The target was a NIPSNAP domain-containing protein from Pseudomonadota.

Target sequence: MAFFEIRQYRIRPGKMDAWLELMHSEIIPFQVTHGLVLCGSYQGEEDDSVYFWIRRFEDDAQCKKFYKDVYESDKWVNDLAPRVGEVMDRDGMVVHRVKATAMSPLQ

Starting minibinder sequence: MSAEEYKAIVIERHRELIALAREIGFPESEIAEINRLAEEAVEKLKNDADKLEHFAKTIERFIKYNSLGQMRVYAAYLKLILKN

This is the structural model for those sequences.
Amino acid sequence: MAFFEIRQYRIRPGKMDAWLELMHSEIIPFQVTHGLVLCGSYQGEEDDSVYFWIRRFEDDAQCKKFYKDVYESDKWVNDLAPRVGEVMDRDGMVVHRVKATAMSPLQ
Amino acid sequence: MSAEEYKAIVIERHRELIALAREIGFPESEIAEINRLAEEAVEKLKNDADKLEHFAKTIERFIKYNSLGQMRVYAAYLKLILKN
């Protein structure tokens, strides 16, 4: 059964542009190679430190494989993860696993 | 299936995706760039059946979830293929 992750990140002061560049040029396309379906990508309009994005998974098995293939990869561990830590405060990260309601545009 | 057969599938799926992008009003100048990137990506991968199969499956997801933002994600994905 399909589900979504709504991911809220706290971006370190002055780092939003660097974060978005890393997301757009590297993280998102890298995750696309592993099956990412990106459903939303947003920055705070008044709060310059808030970033939200939404990922869709077909089922729990795909999600588990995606997490293994992305977050245990050499690319993530040895390149992307350290760069994420410089711009995003992991202690401020909130993730909600949700399912679509009947009127959600994405199911 | 051969690399040549997967290449044909990639080209067909890309063409289908571009038709959808035009239908939703995606700018022609950005379509021209995406077409160029896709052509270069296909040429780079032409002898790699596994990567071409993966490419075809990836395009299929973009067809299913097509929008203005998704076309820009697709462009970023193509650039990643070419970068490596």

Nothing was measured in a laboratory: the structures were predicted, and each effect was judged by how the modelled interface scored.

The first variant, A76L+L80V, altered two residues in the binder's fourth helix that both rested on target Pro29. It was a far poorer predicted binder than the starting parent sequence and could not be placed reliably on the target. Enlarging one side chain while shortening its neighbour may have spoiled the fit around the rigid proline ring.

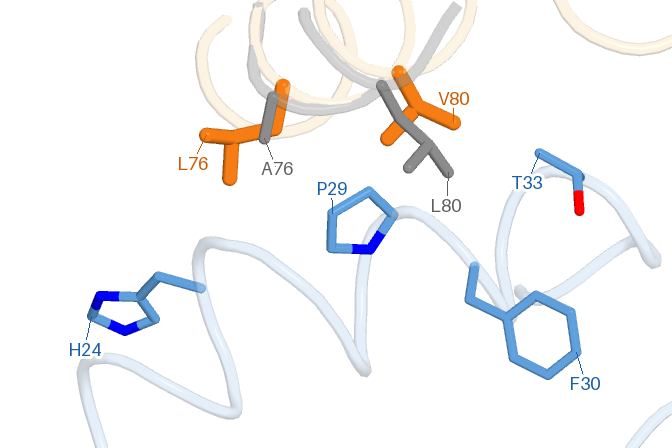
A76L+L80V near target Pro29, Phe30 and Thr33, with old side chains in gray, new ones in orange and target residues in blue. Only one of the repeated predictions is pictured each time, with dashes for its possible hydrogen bonds; the description keeps to bonds found in a majority of the models.

R61Y+L80R replaced Arg61 in the binder's third helix, which hydrogen-bonded to the backbone of target Val32 and lay against Gly35, together with the leucine on target Pro29. Predicted affinity was much lower, and no dependable complex emerged. Tyrosine may not have reproduced the arginine's contacts, while a charge at position 80 probably suited the nonpolar proline poorly.

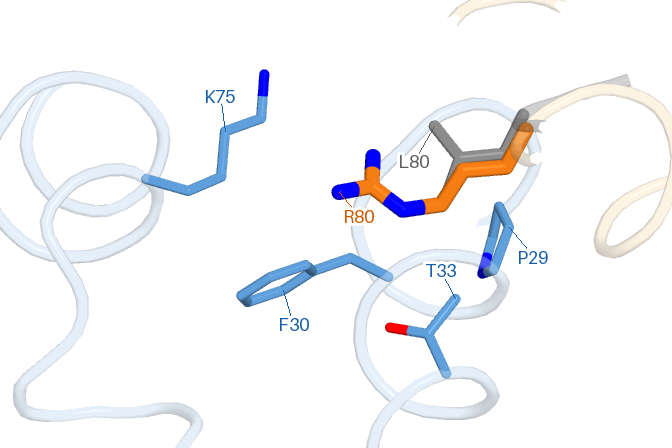
L80R beside target Pro29, Phe30, Thr33 and Lys75.

In R61Q+Y77M, the same arginine was exchanged along with binder Tyr77, which covered target Val32 and Thr33. The variant scored far below the parent sequence, and its placement was uncertain. Glutamine has less reach than arginine and methionine lacks a flat ring, so either could have loosened the packing around target Val32.

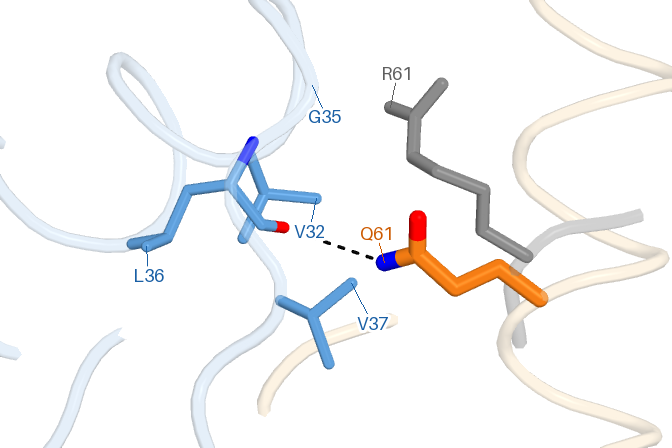
R61Q with target Val32, Gly35 and Val37.

Y65L+V73Y changed the binder's loop residue Tyr65, which contacted target Val37 and Arg56 and hydrogen-bonded to the latter, and binder Val73, which met target Ile28. The pair was computed to be highly unfavorable. No convincing arrangement was found, but loss of the hydrogen-bonding hydroxyl and crowding by the new ring were both plausible causes.

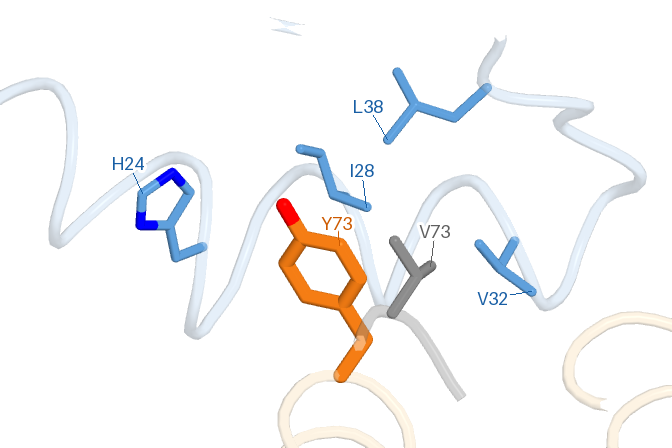
V73Y among target His24, Ile28, Val32 and Leu38.

H54N+I81L involved binder His54, which leaned on target Thr33 and hydrogen-bonded to its backbone, and binder Ile81, which had no consistent partner. Predicted affinity was essentially unchanged, and the parent sequence was retained. Asn54 gave up the packing but kept the hydrogen bond, suggesting that a small amide could serve here. Leu81 also stayed out of the interface.

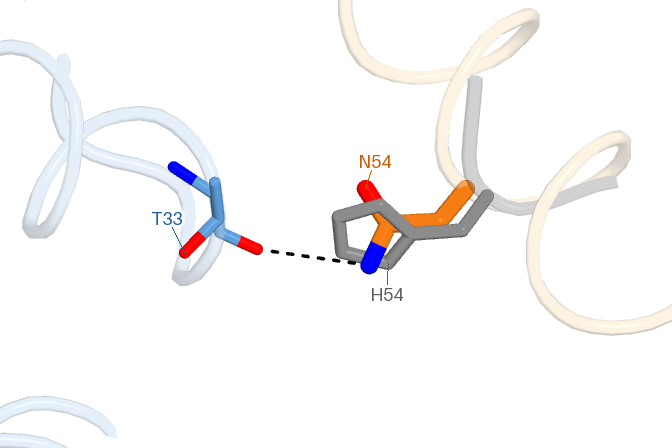
H54N next to target Thr33.

Y65Q+Q70R replaced the tyrosine lying on target Val37 and Arg56, as well as binder Gln70, which hydrogen-bonded to the backbone of target Leu38. This variant was expected to be a much weaker binder. Its position on the target was unresolved, perhaps because the aromatic packing was gone or the longer arginine could not make the same backbone bond.

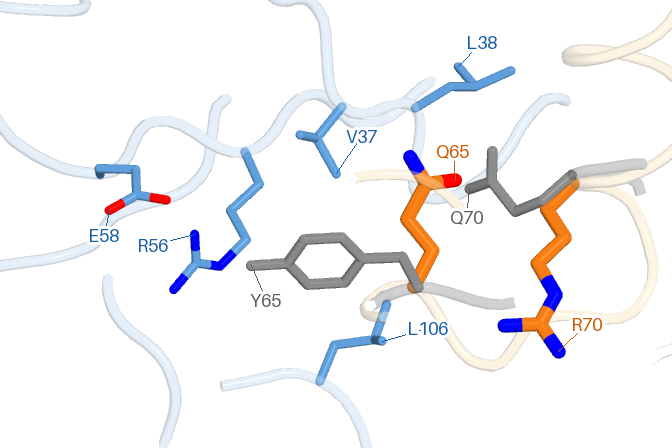
Y65Q+Q70R near target Val37, Leu38 and Arg56.

F62Y+Y77K altered two binder rings, Phe62 on target Val32 and Tyr77 on target Val32 and Thr33. It scored far below the parent sequence, with no trustworthy pose. Both substitutions brought polar groups toward a nonpolar valine, where shedding their bound water would probably be costly.

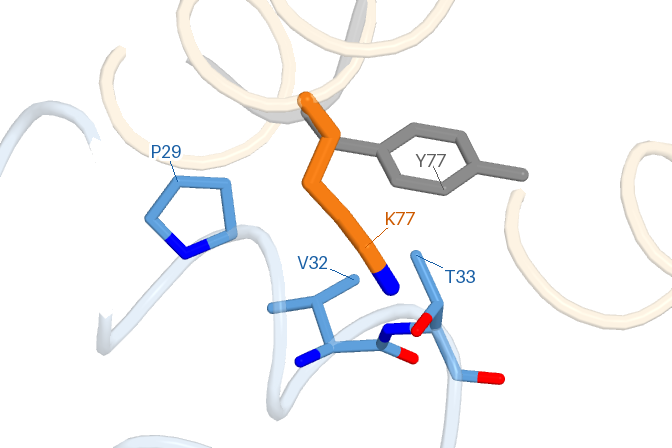
Y77K, overlaid on the parent's pose, with target Pro29, Val32 and Thr33.

F62D+K83I combined another replacement of the ring on target Val32 with one of binder Lys83, which only grazed target Glu26. Predicted affinity fell sharply, and the binder had no well-defined placement. A short, charged aspartate was probably a poor partner for valine, although a contribution from losing the lysine could not be excluded.

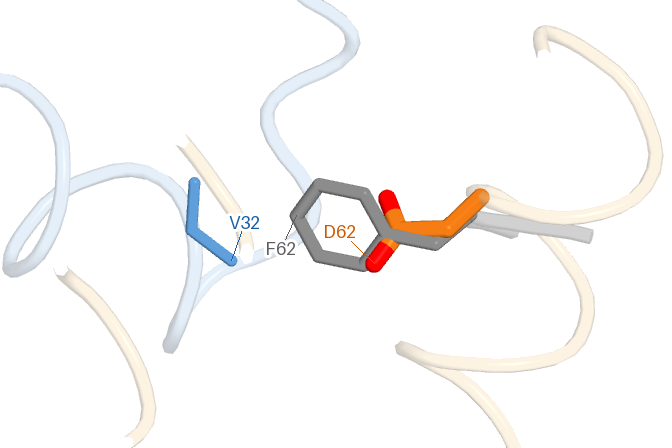
F62D beside target Val32.

F62H+Y77R again exchanged both rings that met target Val32. The result was a far poorer predicted binder, without a reliable model of the complex. Like the two preceding variants, it was consistent with a need for hydrophobic cover over this patch, though neither position had been tested alone.

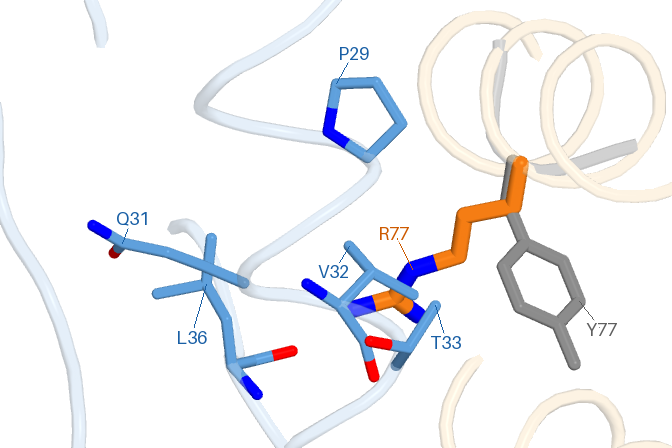
Y77R, superimposed on the parent's pose, near target Pro29, Val32 and Thr33.

H54N+L80Y replaced the histidine at target Thr33 and the leucine at target Pro29. This variant was a better predicted binder and became the parent sequence. Asn54 preserved the backbone hydrogen bond, and Tyr80 spread across target Pro29, Phe30, Thr33 and Lys75, while binder Ala76 lost its contact with Pro29 in this model. The broad ring offered a likely explanation, since H54N had made little difference alongside I81L, but L80Y was not examined by itself.

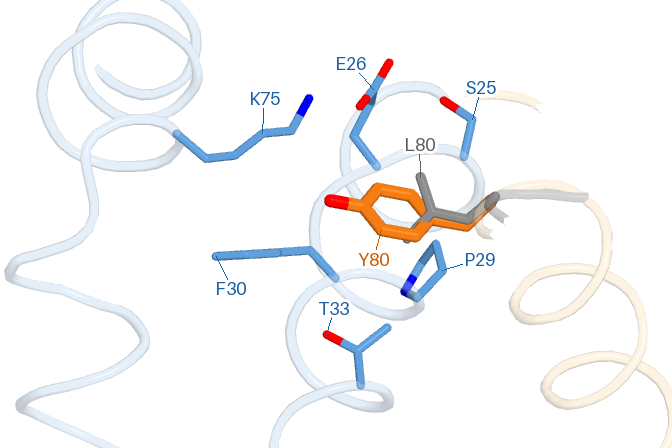
L80Y with target Pro29, Phe30, Thr33 and Lys75.

A56R+Y65R changed binder Ala56, which had no lasting target contact, and the loop tyrosine on target Val37 and Arg56. Predicted affinity was higher, and both substitutions passed into the parent sequence. The binder's new Arg56 found no steady partner. Its Arg65 kept the tyrosine's packing but not its hydrogen bond, and placed a positive charge near target Arg56. Binder Arg61 also lost its backbone hydrogen bond. These contacts did not explain the gain.

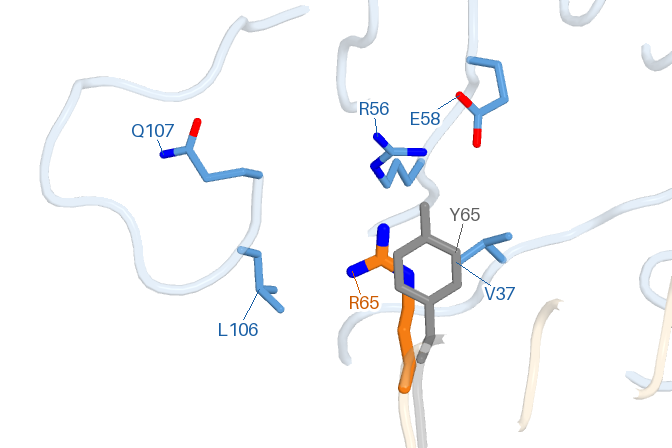
Y65R near target Val37, Arg56, Glu58 and Leu106.

E12Q+L68P affected residues in the binder's first and fourth helices, neither in regular contact with the target. The variant scored about level with the parent sequence and was not adopted. Neither new residue joined the interface. Proline often disrupts helices, but may have been tolerated because position 68 lay near the start of one.

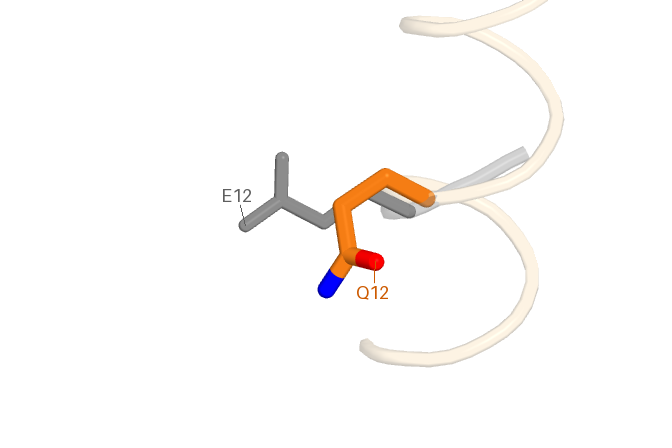
E12Q, with no target residue close enough to be shown.

K64R+M71L replaced two binder residues without steady contacts in the parent sequence, although Lys64 had formed a salt bridge with target Glu58 in the starting design. These conservative substitutions were computed to be strongly unfavorable. Arg64 merely brushed Glu58 and Leu71 had no regular partner, so the contacts left the loss unexplained.

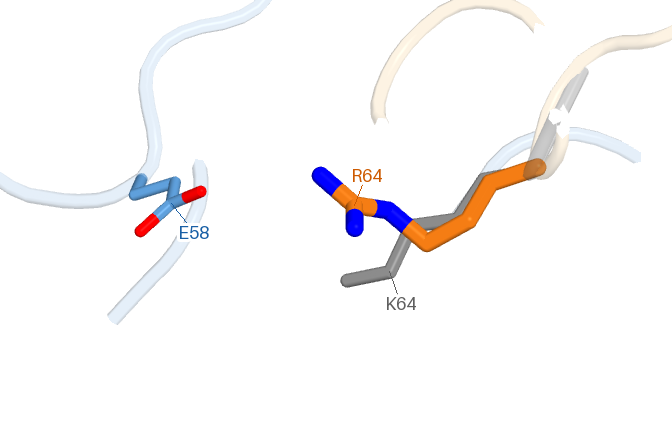
K64R beside target Glu58.

L68P+N84Q paired the proline at the noncontacting position 68 with a change to the binder's terminal Asn84, which lightly touched target Lys75. Predicted affinity stayed about the same, and the parent sequence was kept. Neither new residue engaged the target, and binder Arg65 slipped off target Val37. The terminal contact appeared to be dispensable.

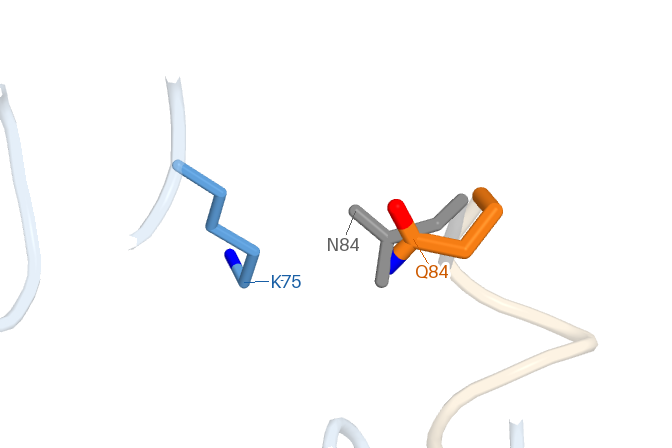
N84Q with target Lys75.

R61G+R65E removed two binder arginines, the first lying on target Gly35 and Val37 and the second on target Val37 and Arg56. The variant was expected to be a much weaker binder. Gly61 made no stable contact, and Glu65 scarcely reached Val37 and formed no salt bridge with target Arg56 despite its opposite charge. Packing by long side chains seemed to matter more here than simple charge matching.

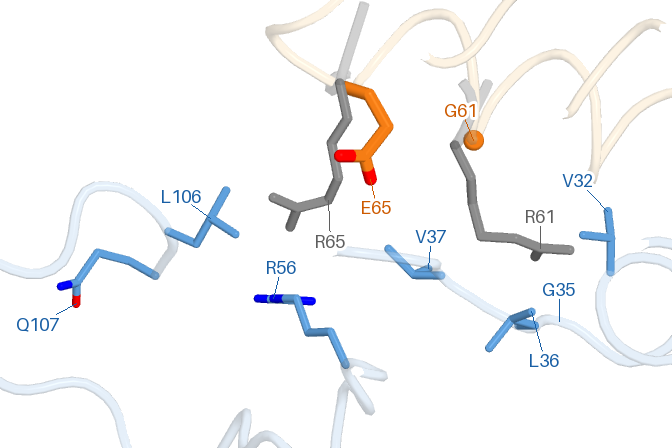
R61G+R65E around target Gly35, Val37 and Arg56.

N54R+R61V exchanged the asparagine bonded to the backbone of target Thr33 and the arginine spanning target Gly35 and Val37. It scored below the parent sequence. Arg54 maintained the hydrogen bond, whereas Val61 made only glancing contact with Val37. A short, branched side chain probably could not span this target loop, although the two effects were not separated.

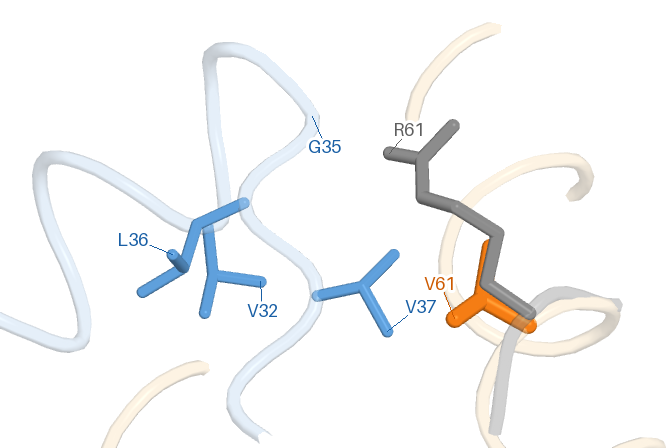
R61V near target Gly35, Leu36 and Val37.

R61H+Y80L replaced that same arginine and returned binder Tyr80, which covered target Pro29, Phe30, Thr33 and Lys75, to leucine. Predicted affinity was far lower, and the complex could not be modelled with confidence. Smaller side chains at both sites presumably left too little packing surface.

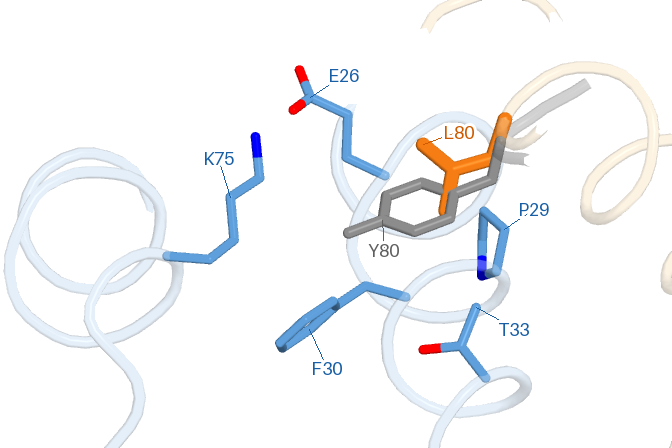
Y80L beside target Pro29, Phe30, Thr33 and Lys75.

R65F+A76M changed the arginine on target Val37 and Arg56, along with binder Ala76, which touched target Pro29 again in the current parent sequence. The pair was computed to be roughly neutral and was not carried forward. Phe65 kept both packing partners and added target Leu106, while Met76 lay against target Ser25 instead of Pro29. Binder Arg61 regained its backbone hydrogen bond, and binder Lys64 recovered its salt bridge to target Glu58 while nearing the like charge of target Arg56. Gains and losses may have cancelled.

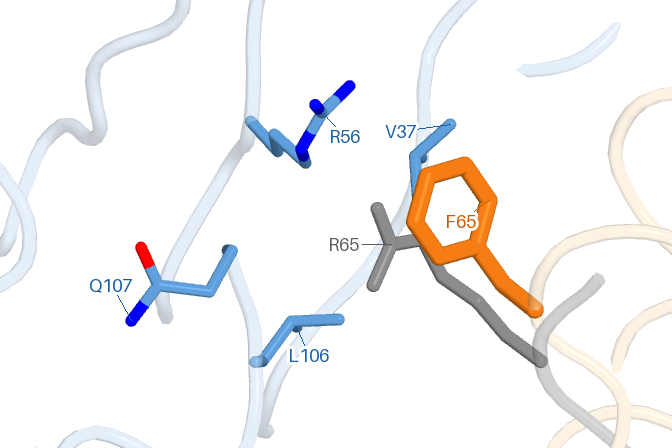
R65F with target Val37, Arg56 and Leu106.

A76W+Y80D altered the alanine on target Pro29 and the tyrosine extending from that proline to target Phe30, Thr33 and Lys75. It was a far poorer predicted binder. Trp76 lay on target His24 and Ser25, and Asp80 retained only Pro29. Binder Lys83 gained a hydrogen bond to the backbone of Ser25, while binder Arg65 left target Val37. The new contacts apparently could not make up for the lost packing.

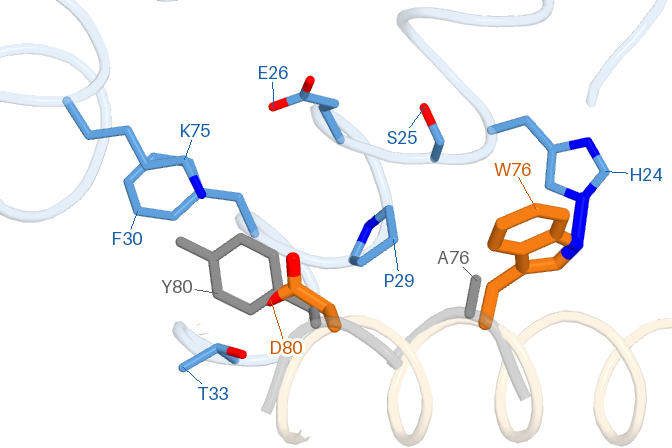
A76W+Y80D among target His24, Ser25, Pro29 and Phe30.

The best design overall carried H54N+A56R+Y65R+L80Y, and its predicted affinity was far higher than that of the starting design.

Final sequence: MSAEEYKAIVIERHRELIALAREIGFPESEIAEINRLAEEAVEKLKNDADKLENFRKTIERFIKRNSLGQMRVYAAYLKYILKN

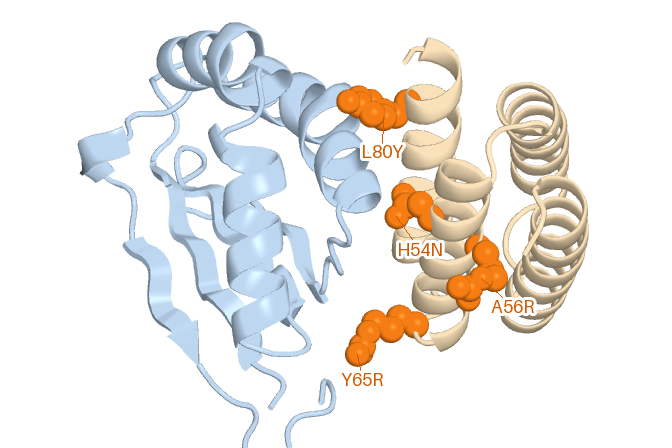
The final complex, with the target in pale blue, the binder in pale orange and the side chains of H54N+A56R+Y65R+L80Y as orange spheres.

Taken together, the predictions favored aromatic cover over the target helix from Pro29 to Thr33. Binder Phe62 and Tyr77 met target Val32, while binder Tyr80 reached across target Pro29, Phe30, Thr33 and Lys75, with a small alanine sufficient at position 76. Along the adjoining target loop, they favored a long arginine at binder position 61 and a large side chain at 65, where arginine and phenylalanine both packed against target Val37 and Arg56. Hydrogen bonds to the target backbone completed the interface, from binder Gln70 to Leu38 and from a polar residue at binder position 54 to Thr33.

Because substitutions came in pairs, the cautions for individual binder positions remained inferences. The predictions disfavored variants that shortened or otherwise replaced Arg61, put charged or more polar residues at 62 or 77, placed a charge at 80, or used leucine, glutamine or glutamate at 65.